Target, a DNA-binding helix-turn-helix protein from Holdemania (possibly one domain of it): MSKEKKDHVDYCLLGQRVRRARMKLNLTQEVLAEKVGVSIPTISHIETGTNKVSLELFVSIANALNVTPDELIMDSVPKLTAFYMKDIREELKDCSPAEYKILTEMLASMKAALRRYPRNNEDE
Starting design, a nanobody (VHH) of 116 residues: EVKLVESGGGLVQPGGSLRLSCAASGSLSSFNDVGWYRQTPGKQRDLVADISSDGDTIYGDSVKGRFTISRDNTKNTVYLQMNSLKPEDTAVYYCYGWRVRTGEYWGQGTQVTVSS

Every structure and every binding outcome described here is computed by a structure prediction model; none is measured. Residues are numbered sequentially along each chain, not by an antibody scheme.

The site on the target is a helical surface with a loop at its edge. Helices supply C12, Q16, R19, R20, M23, K24, E30, E47 and T48, and loops supply N26, T28, G49 and T50. Its character is mixed: R19, R20 and K24 are positively charged, C12 and M23 offer small greasy patches, Q16 and T48 are polar, and E47 is negative.

The starting nanobody meets this surface with all three CDRs. In CDR1, D33 hydrogen-bonds to the target's Q16 and forms salt bridges with R19 and R20. In CDR2, D50 and D56 pair with R20, D56 also pairs with K24, and I58 lies against R20, M23 and K24. Framework residue L47 also rests on M23. In CDR3, W98 covers Q16, R19, E47 and T48, V100 and R101 touch C12, R101 shares a backbone-to-backbone hydrogen bond with T48, and E104 pairs with R19. This design is the first baseline; a variant replaces it only when predicted to bind better.

The first variant carries one CDR2 mutation, I58L. It is binding to the target that is assessed for I58L; the variant is predicted to bind less strongly than the baseline, which stays in place. The new leucine touches the same three target residues as the isoleucine did: R20, M23 and K24. Elsewhere, the binder's D33 loses its hydrogen bond to Q16. Leucine and isoleucine match in size and polarity and differ only in branching, so the contacts give no firm reason for the drop.

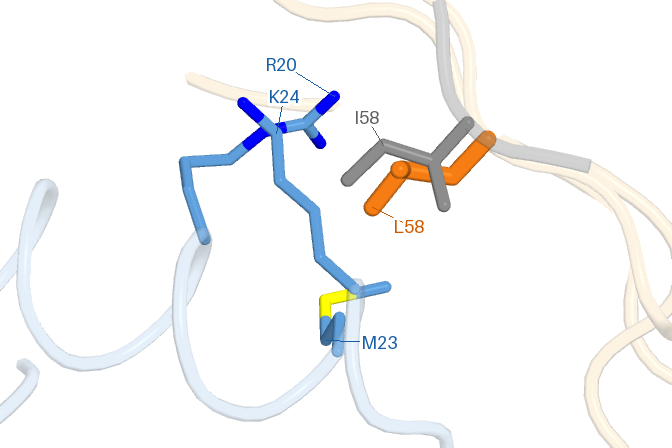
The I58L mutation, with the old side chain in gray, the new one in orange and the target's R20, M23 and K24 in blue. The close-ups each come from a single predicted structure, whose polar contacts are dashed; the text goes by what most predictions agree on, which may be fewer bonds.

The next variant combines N32S and D33Y in CDR1 with I58Q in CDR2. The predicted binding call for N32S, D33Y and I58Q against the target is a loss, and a large one, so the baseline is unchanged. In the baseline, N32 only grazes the target's Q16, D33 bonds to Q16, R19 and R20, and I58 covers R20, M23 and K24. The model finds no dependable placement for the variant, so there are no new contacts to compare. Losing a negative charge opposite two arginines and a greasy side chain near M23 probably hurts, but the three mutations cannot be separated.

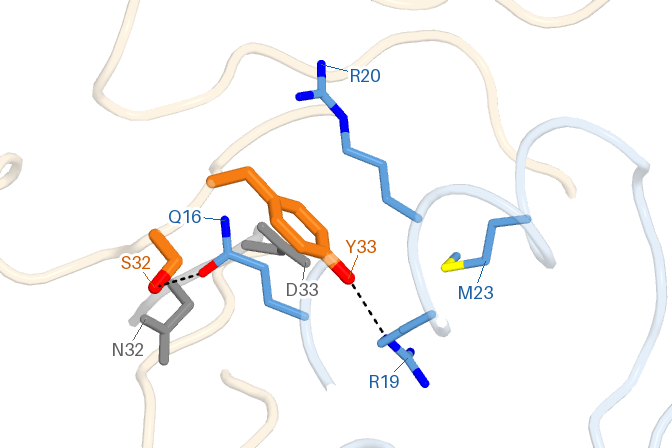
The D33Y and N32S mutations beside the target's Q16, R19, R20 and M23.

N32S returns in the following variant, this time with D56N in CDR2. My guess, from the computed ranking, is that N32S with D56N weakens binding by a wide margin; the baseline remains the starting design. There, D56 forms salt bridges with the target's R20 and K24, and its backbone also hydrogen-bonds to R20. Asparagine is close to aspartate in size but carries no charge, so it cannot form those salt bridges, which is a likely part of the loss. The variant's pose is too uncertain to read, and the share owed to N32S is unknown.

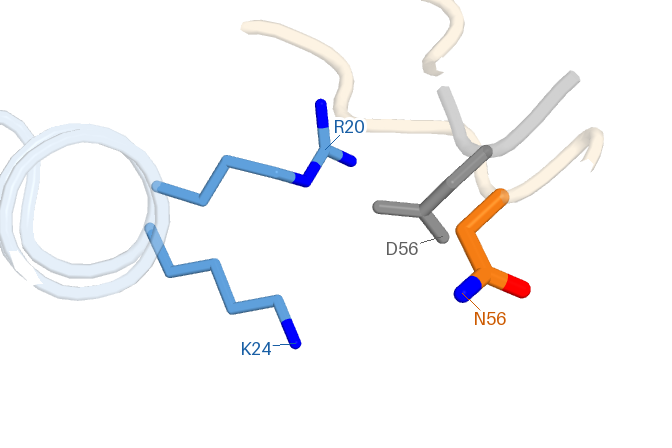
The D56N mutation beside the target's R20 and K24.

S52W places a large aromatic residue in CDR2. It is binding to the target that is assessed for S52W; the variant is predicted to bind more strongly than the baseline and becomes the new one. The original serine makes only a glancing contact with the target's R20, while the tryptophan lies across R19 and R20. Nearby bonds rearrange: N32 now hydrogen-bonds to Q16 and D54 pairs with R20, while D33 gives up its bonds to Q16 and R20, and D50 its salt bridge with R20. The broad aromatic surface over the arginine side chains is the likely source of the gain.

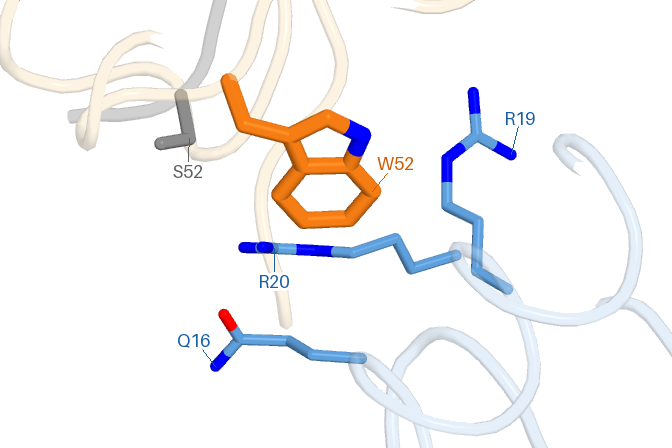
The S52W mutation beside the target's Q16, R19 and R20.

The next variant, built on S52W, pairs L28I in CDR1 with V100T in CDR3. The predicted binding call for L28I and V100T against the target is a gain, and both mutations are carried forward. Residue 28 has no steady contact with the target before or after. At position 100, the valine rests on C12 and Q16, whereas the threonine's side chain hydrogen-bonds to the backbone of T48. The side chain of R101 also gains a hydrogen bond to the backbone of G49. The added polar contacts may explain the improvement, though the two mutations are not tested apart.

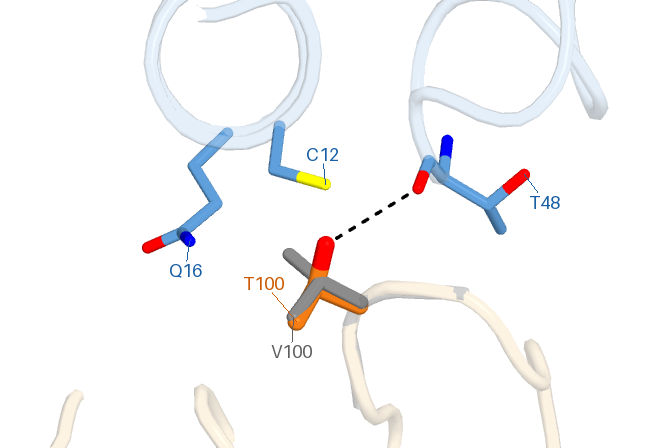
The V100T mutation beside the target's C12, Q16 and T48.

N32Y in CDR1 and R101K in CDR3 come next. My guess, following the prediction, is that N32Y with R101K leaves binding unchanged, and the baseline stays as it is. N32 hydrogen-bonds to the target's Q16; the tyrosine bonds to that residue's backbone, lies against it and also bonds to R20. At position 101, the arginine touches C12 and T50 and bonds to the backbones of T48 and G49. Lysine keeps C12 and the backbone-to-backbone bond with T48 but loses the rest. Gains at one position and losses at the other may balance, though the pair cannot show this.

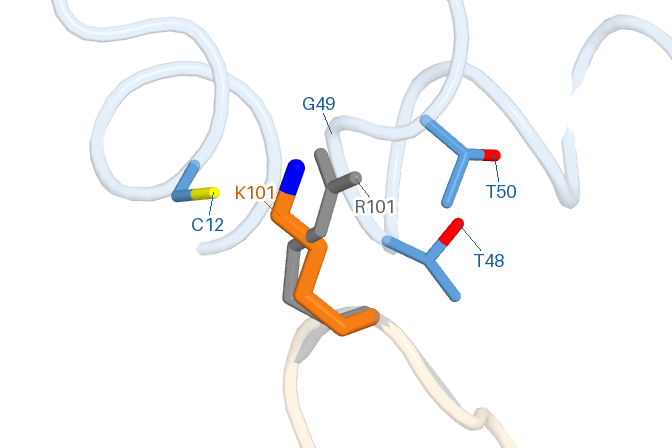
The R101K mutation beside the target's C12, T48, G49 and T50.

D54A in CDR2 is then tested with Y96F in CDR3. It is binding to the target that is assessed for D54A and Y96F; the variant is predicted to bind less strongly than the baseline, which is kept. D54 forms a salt bridge with the target's R20, and alanine, small and uncharged, has no steady contact there. D56 also loses its salt bridge with K24. Residue 96 touches R19 and M23 only lightly in either form. A new salt bridge between E104 and R19 does not make up the difference. The lost charge at position 54 is the likelier cause, but this pair alone does not prove it.

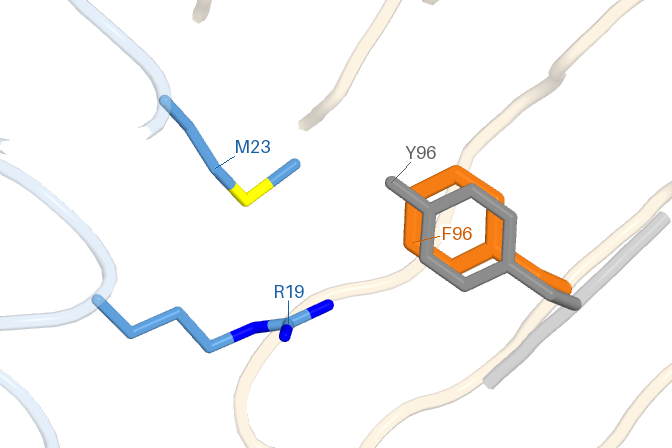
The Y96F mutation beside the target's R19 and M23.

The next variant changes three contact residues together: W52R in CDR2, and T100H and R101Y in CDR3. The predicted binding call for W52R, T100H and R101Y against the target is a loss, again large, and the baseline stands. In that baseline, W52 covers Q16, R19 and R20, T100 bonds to the backbone of T48, and R101 holds C12, T48, G49 and T50. The variant has no pose firm enough to interpret. W52R sets a positive charge where the target already presents R19 and R20, so repulsion is a reasonable suspicion, with the share of each mutation unresolved.

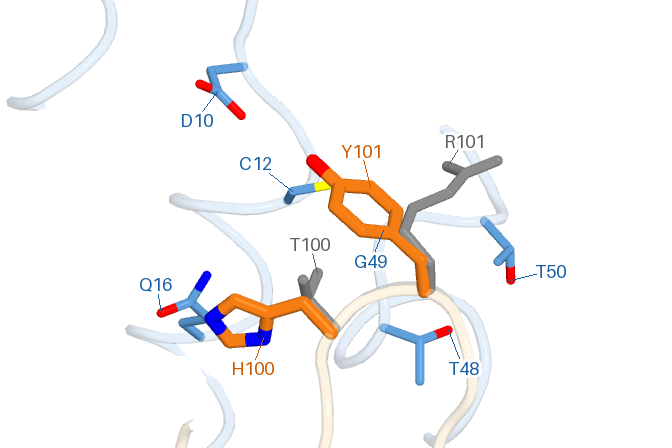
The R101Y and T100H mutations, laid onto the earlier design's pose, beside the target's D10, C12, Q16, T48, G49 and T50.

R101E reverses the charge at a CDR3 contact position. My guess, going by the computed ranking, is that R101E leaves binding unchanged; the baseline is not replaced. Arginine touches the target's C12 and T50, shares a backbone-to-backbone hydrogen bond with T48 and bonds through its side chain to the backbone of G49. Glutamate keeps the contact with C12 and the bond with T48, and loses the others. The bond with T48 does not involve the side chain, which may be why so drastic a swap is tolerated.

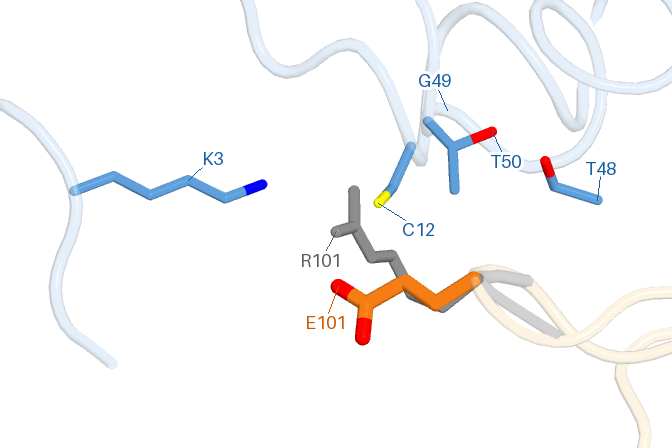
The R101E mutation beside the target's K3, C12, T48, G49 and T50.

D54S returns to the CDR2 aspartate, now on its own. It is binding to the target that is assessed for D54S; the variant is predicted to bind less strongly than the baseline, so D54 is retained. The aspartate's salt bridge with the target's R20 disappears, and the serine finds no steady contact in its place. As with D54A, the neighboring D56 loses its salt bridge with K24. Serine is polar but uncharged, which suggests that polarity alone does not replace a negative charge opposite R20.

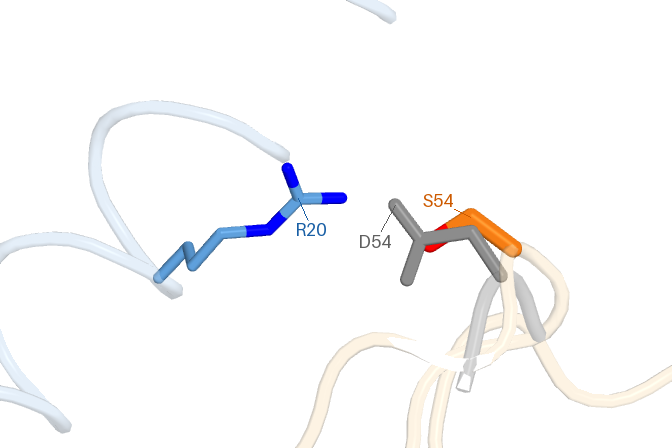
The D54S mutation beside the target's R20.

G103D puts a charged side chain at a CDR3 glycine. The predicted binding call for G103D against the target is a loss, and the baseline holds. The glycine only skims the target's T48. The aspartate lies against T48 and hydrogen-bonds to S44, and E104 gains a salt bridge with R19. On paper the interface looks richer, so the listed contacts do not explain the weaker prediction. Aspartate is bulkier than glycine and restricts the backbone more, which may carry a cost that a contact list does not show.

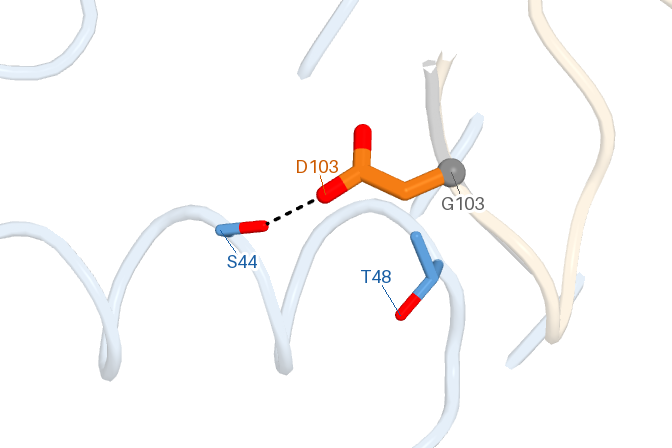
The G103D mutation beside the target's S44 and T48.

T100L makes the CDR3 threonine larger and greasy. My guess, in line with the prediction, is that T100L weakens binding, and greatly; T100 stays in the baseline. The threonine's side chain hydrogen-bonds to the backbone of the target's T48. Leucine cannot form that bond, though it touches C12, Q16 and T48. The hydrogen bond from R101 to the backbone of G49 is lost as well. The extra bulk may fit poorly at this spot, but the contacts do not account for so large a fall.

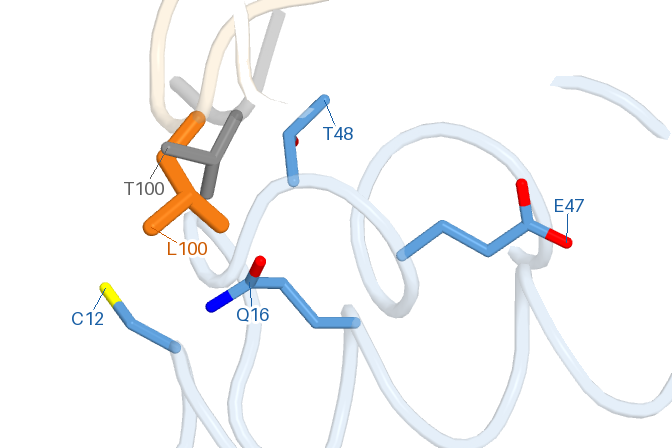
The T100L mutation beside the target's C12, Q16, E47 and T48.

W52T removes the aromatic ring from the CDR2 position changed earlier. It is binding to the target that is assessed for W52T; the variant is predicted to bind less strongly than the baseline, and W52 remains. The tryptophan reaches the target's Q16, R19 and R20, while the threonine touches only R20. D50 gains a salt bridge with R20 and I58 gains contact with it, but D54 loses its salt bridge with R20 and D56 its own with K24. Threonine's much smaller surface is the likely reason, consistent with the gain predicted for S52W.

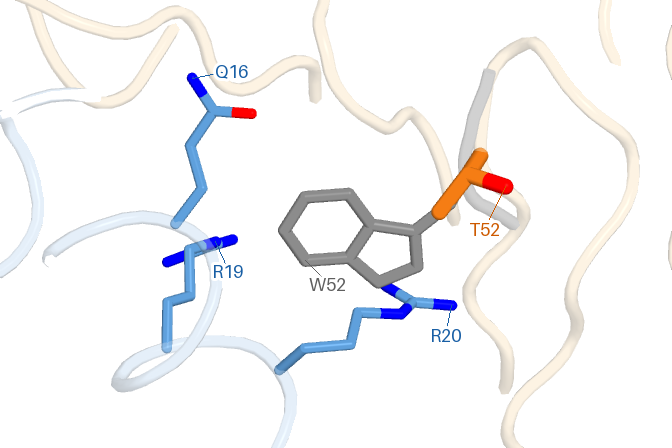
The W52T mutation beside the target's Q16, R19 and R20.

Two CDR2 aspartates and a CDR3 glycine change together in D50I, D54Q and G103S. The predicted binding call for D50I, D54Q and G103S against the target is a loss, a large one, and the baseline is untouched. There, D50 rests on the target's M23, D54 pairs with R20 and G103 makes slight contact with T48. No trustworthy arrangement emerges for the variant. Two negative charges vanish near a positively charged patch, which probably contributes, although none of the three mutations can be singled out.

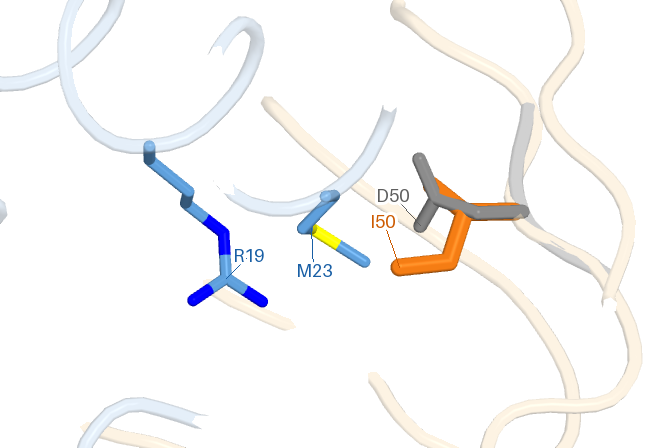
The D50I mutation, laid onto the earlier design's pose, beside the target's R19 and M23.

W98E replaces the central CDR3 tryptophan with an acid. My guess, based on the computed outcome, is that W98E weakens binding by a large amount; W98 is kept. The tryptophan covers the target's Q16, R19, E47 and T48. Glutamate still touches R19 and T48 and forms a salt bridge with R19, but it sits close to E47, which has the same charge. E104 gains a salt bridge with R19, and T100 trades its hydrogen bond to the backbone of T48 for contact with C12. Lost aromatic surface and repulsion from E47 plausibly outweigh the new salt bridges.

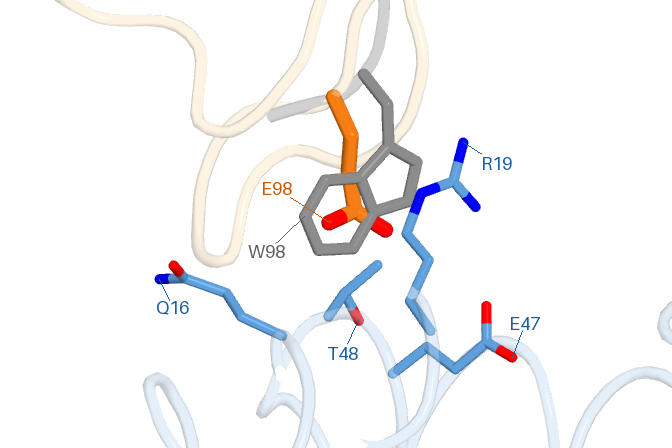
The W98E mutation beside the target's Q16, R19, E47 and T48.

The next variant joins three CDR3 mutations: Y96D, R101K and E104D. It is binding to the target that is assessed for Y96D, R101K and E104D; the variant is predicted to bind more strongly than the baseline, and all three are carried forward. Y96 grazes the target's R19 and M23, while D96 forms a salt bridge with R19. E104 has no steady contact in the baseline, but D104 also pairs with R19. K101 keeps C12 and the backbone bond with T48 and drops the contacts with G49 and T50. T100 exchanges its hydrogen bond to the backbone of T48 for contact with C12 and Q16. Two acids facing one arginine offer a likely reason for the gain, though no single mutation can claim it.

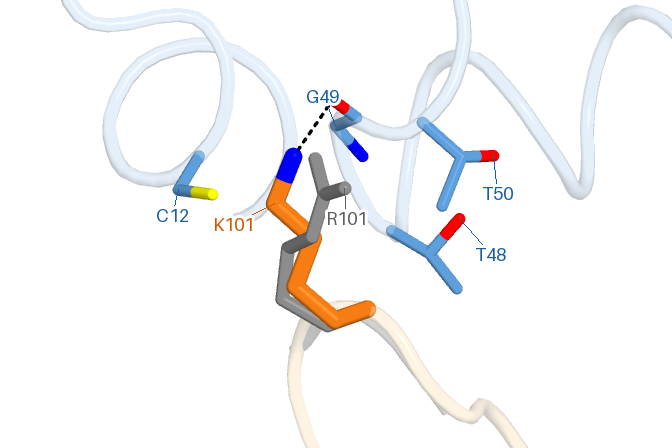
The R101K mutation beside the target's C12, T48, G49 and T50.

On this updated baseline, W98R is combined with R99P in CDR3. The predicted binding call for W98R and R99P against the target is a loss, and a large one, so neither is kept. W98 covers the target's Q16, R19, E47 and T48, while R99 only brushes T48. The variant's placement cannot be trusted. Arginine could be attracted to E47 but would also sit near R19, and proline stiffens the backbone; which matters more is not resolved.

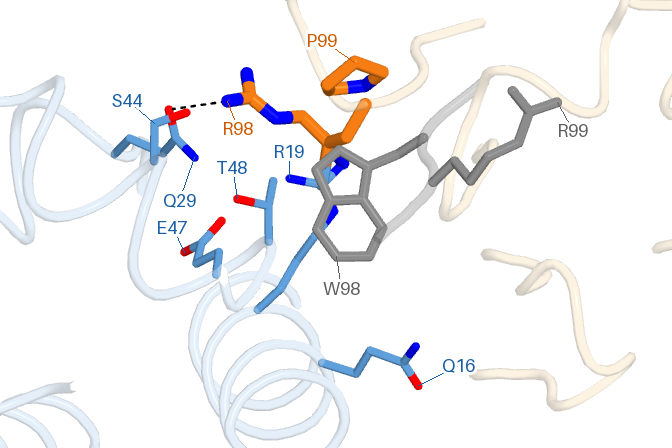
The W98R and R99P mutations beside the target's Q16, R19, Q29, S44, E47 and T48.

W98F tests the same position while keeping an aromatic ring. My guess, again from the prediction, is that W98F weakens binding, though less drastically than W98E does; the tryptophan stays. Phenylalanine still rests on the target's R19, E47 and T48 but no longer reaches Q16. Its smaller ring covers less of the surface, which is a likely reason.

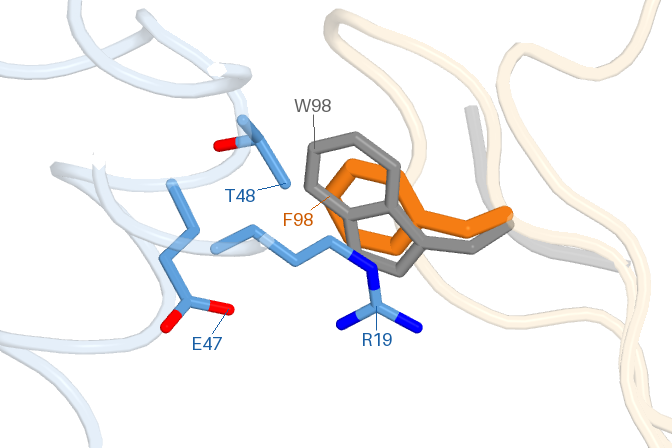
The W98F mutation, with the old binder laid onto the new pose, beside the target's R19, E47 and T48.

Another variant makes three CDR2 mutations: W52L, D54E and I58W. It is binding to the target that is assessed for W52L, D54E and I58W; the variant is predicted to bind far less strongly than the baseline, which is unchanged. L52 touches only the target's R20, where W52 also covers Q16 and R19. E54 keeps the salt bridge with R20. W58 stays on M23, adds contact and a hydrogen bond with N26 and bonds to the backbone of M23, but leaves K24. D56 loses its salt bridges with R20 and K24, and framework residue Q44 its hydrogen bond to E30. The lost charge pairing probably matters, but the mutations cannot be ranked.

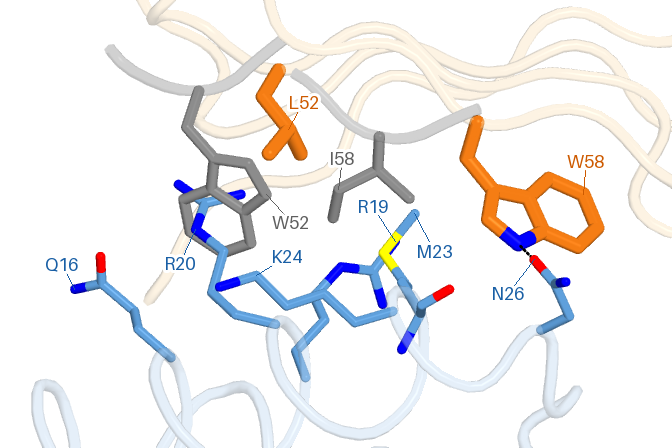
The I58W and W52L mutations beside the target's Q16, R19, R20, M23, K24 and N26.

The best design overall is therefore the one carrying L28I, S52W, Y96D, V100T, R101K and E104D, and it is predicted to bind far more strongly than the starting nanobody. Final design: EVKLVESGGGLVQPGGSLRLSCAASGSISSFNDVGWYRQTPGKQRDLVADIWSDGDTIYGDSVKGRFTISRDNTKNTVYLQMNSLKPEDTAVYYCDGWRTKTGDYWGQGTQVTVSS

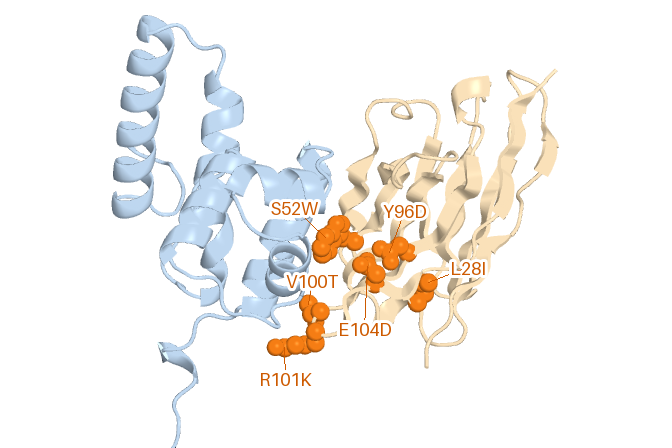
The whole final complex, with the target in pale blue, the binder in pale orange and the side chains that differ from the start as orange spheres.

Taken together, the predictions favor a binder that sets aromatic surface and negative charge against the target's R19, R20 and K24. Position 98 wants tryptophan: phenylalanine is predicted to be weaker and glutamate much weaker, with E47 close by as a reason to avoid an acid there. Position 52 also favors tryptophan, since gaining it is predicted to help and reducing it to threonine to hurt; arginine and leucine fail only in company with other mutations.

Position 54 wants a negative charge opposite R20. Serine alone is predicted to be worse, and alanine is worse alongside Y96F. Glutamate keeps the salt bridge, but its own effect is hidden by its partners. Aspartates at 33, 50 and 56 appear worth keeping for the same positive patch, although each is replaced only in combination. Aspartates at 96 and 104 both pair with R19 in the best design, and their gain is shared with R101K.

Isoleucine suits position 58 near M23 and K24, and even leucine is predicted to be worse there. Threonine is the favored choice at 100, where leucine is strongly disfavored, though the benefit of replacing valine is shared with L28I. Glycine at 103 is best left alone, since aspartate is predicted to weaken binding despite adding contacts. Position 101 is more forgiving: glutamate leaves the prediction unchanged, and lysine appears in one neutral and one improved combination, with the backbone bond to T48 kept each time. The things to avoid are uncharged replacements for the acids facing R20, smaller side chains at 52 and 98, and the assumption that a longer list of contacts must bring a better prediction.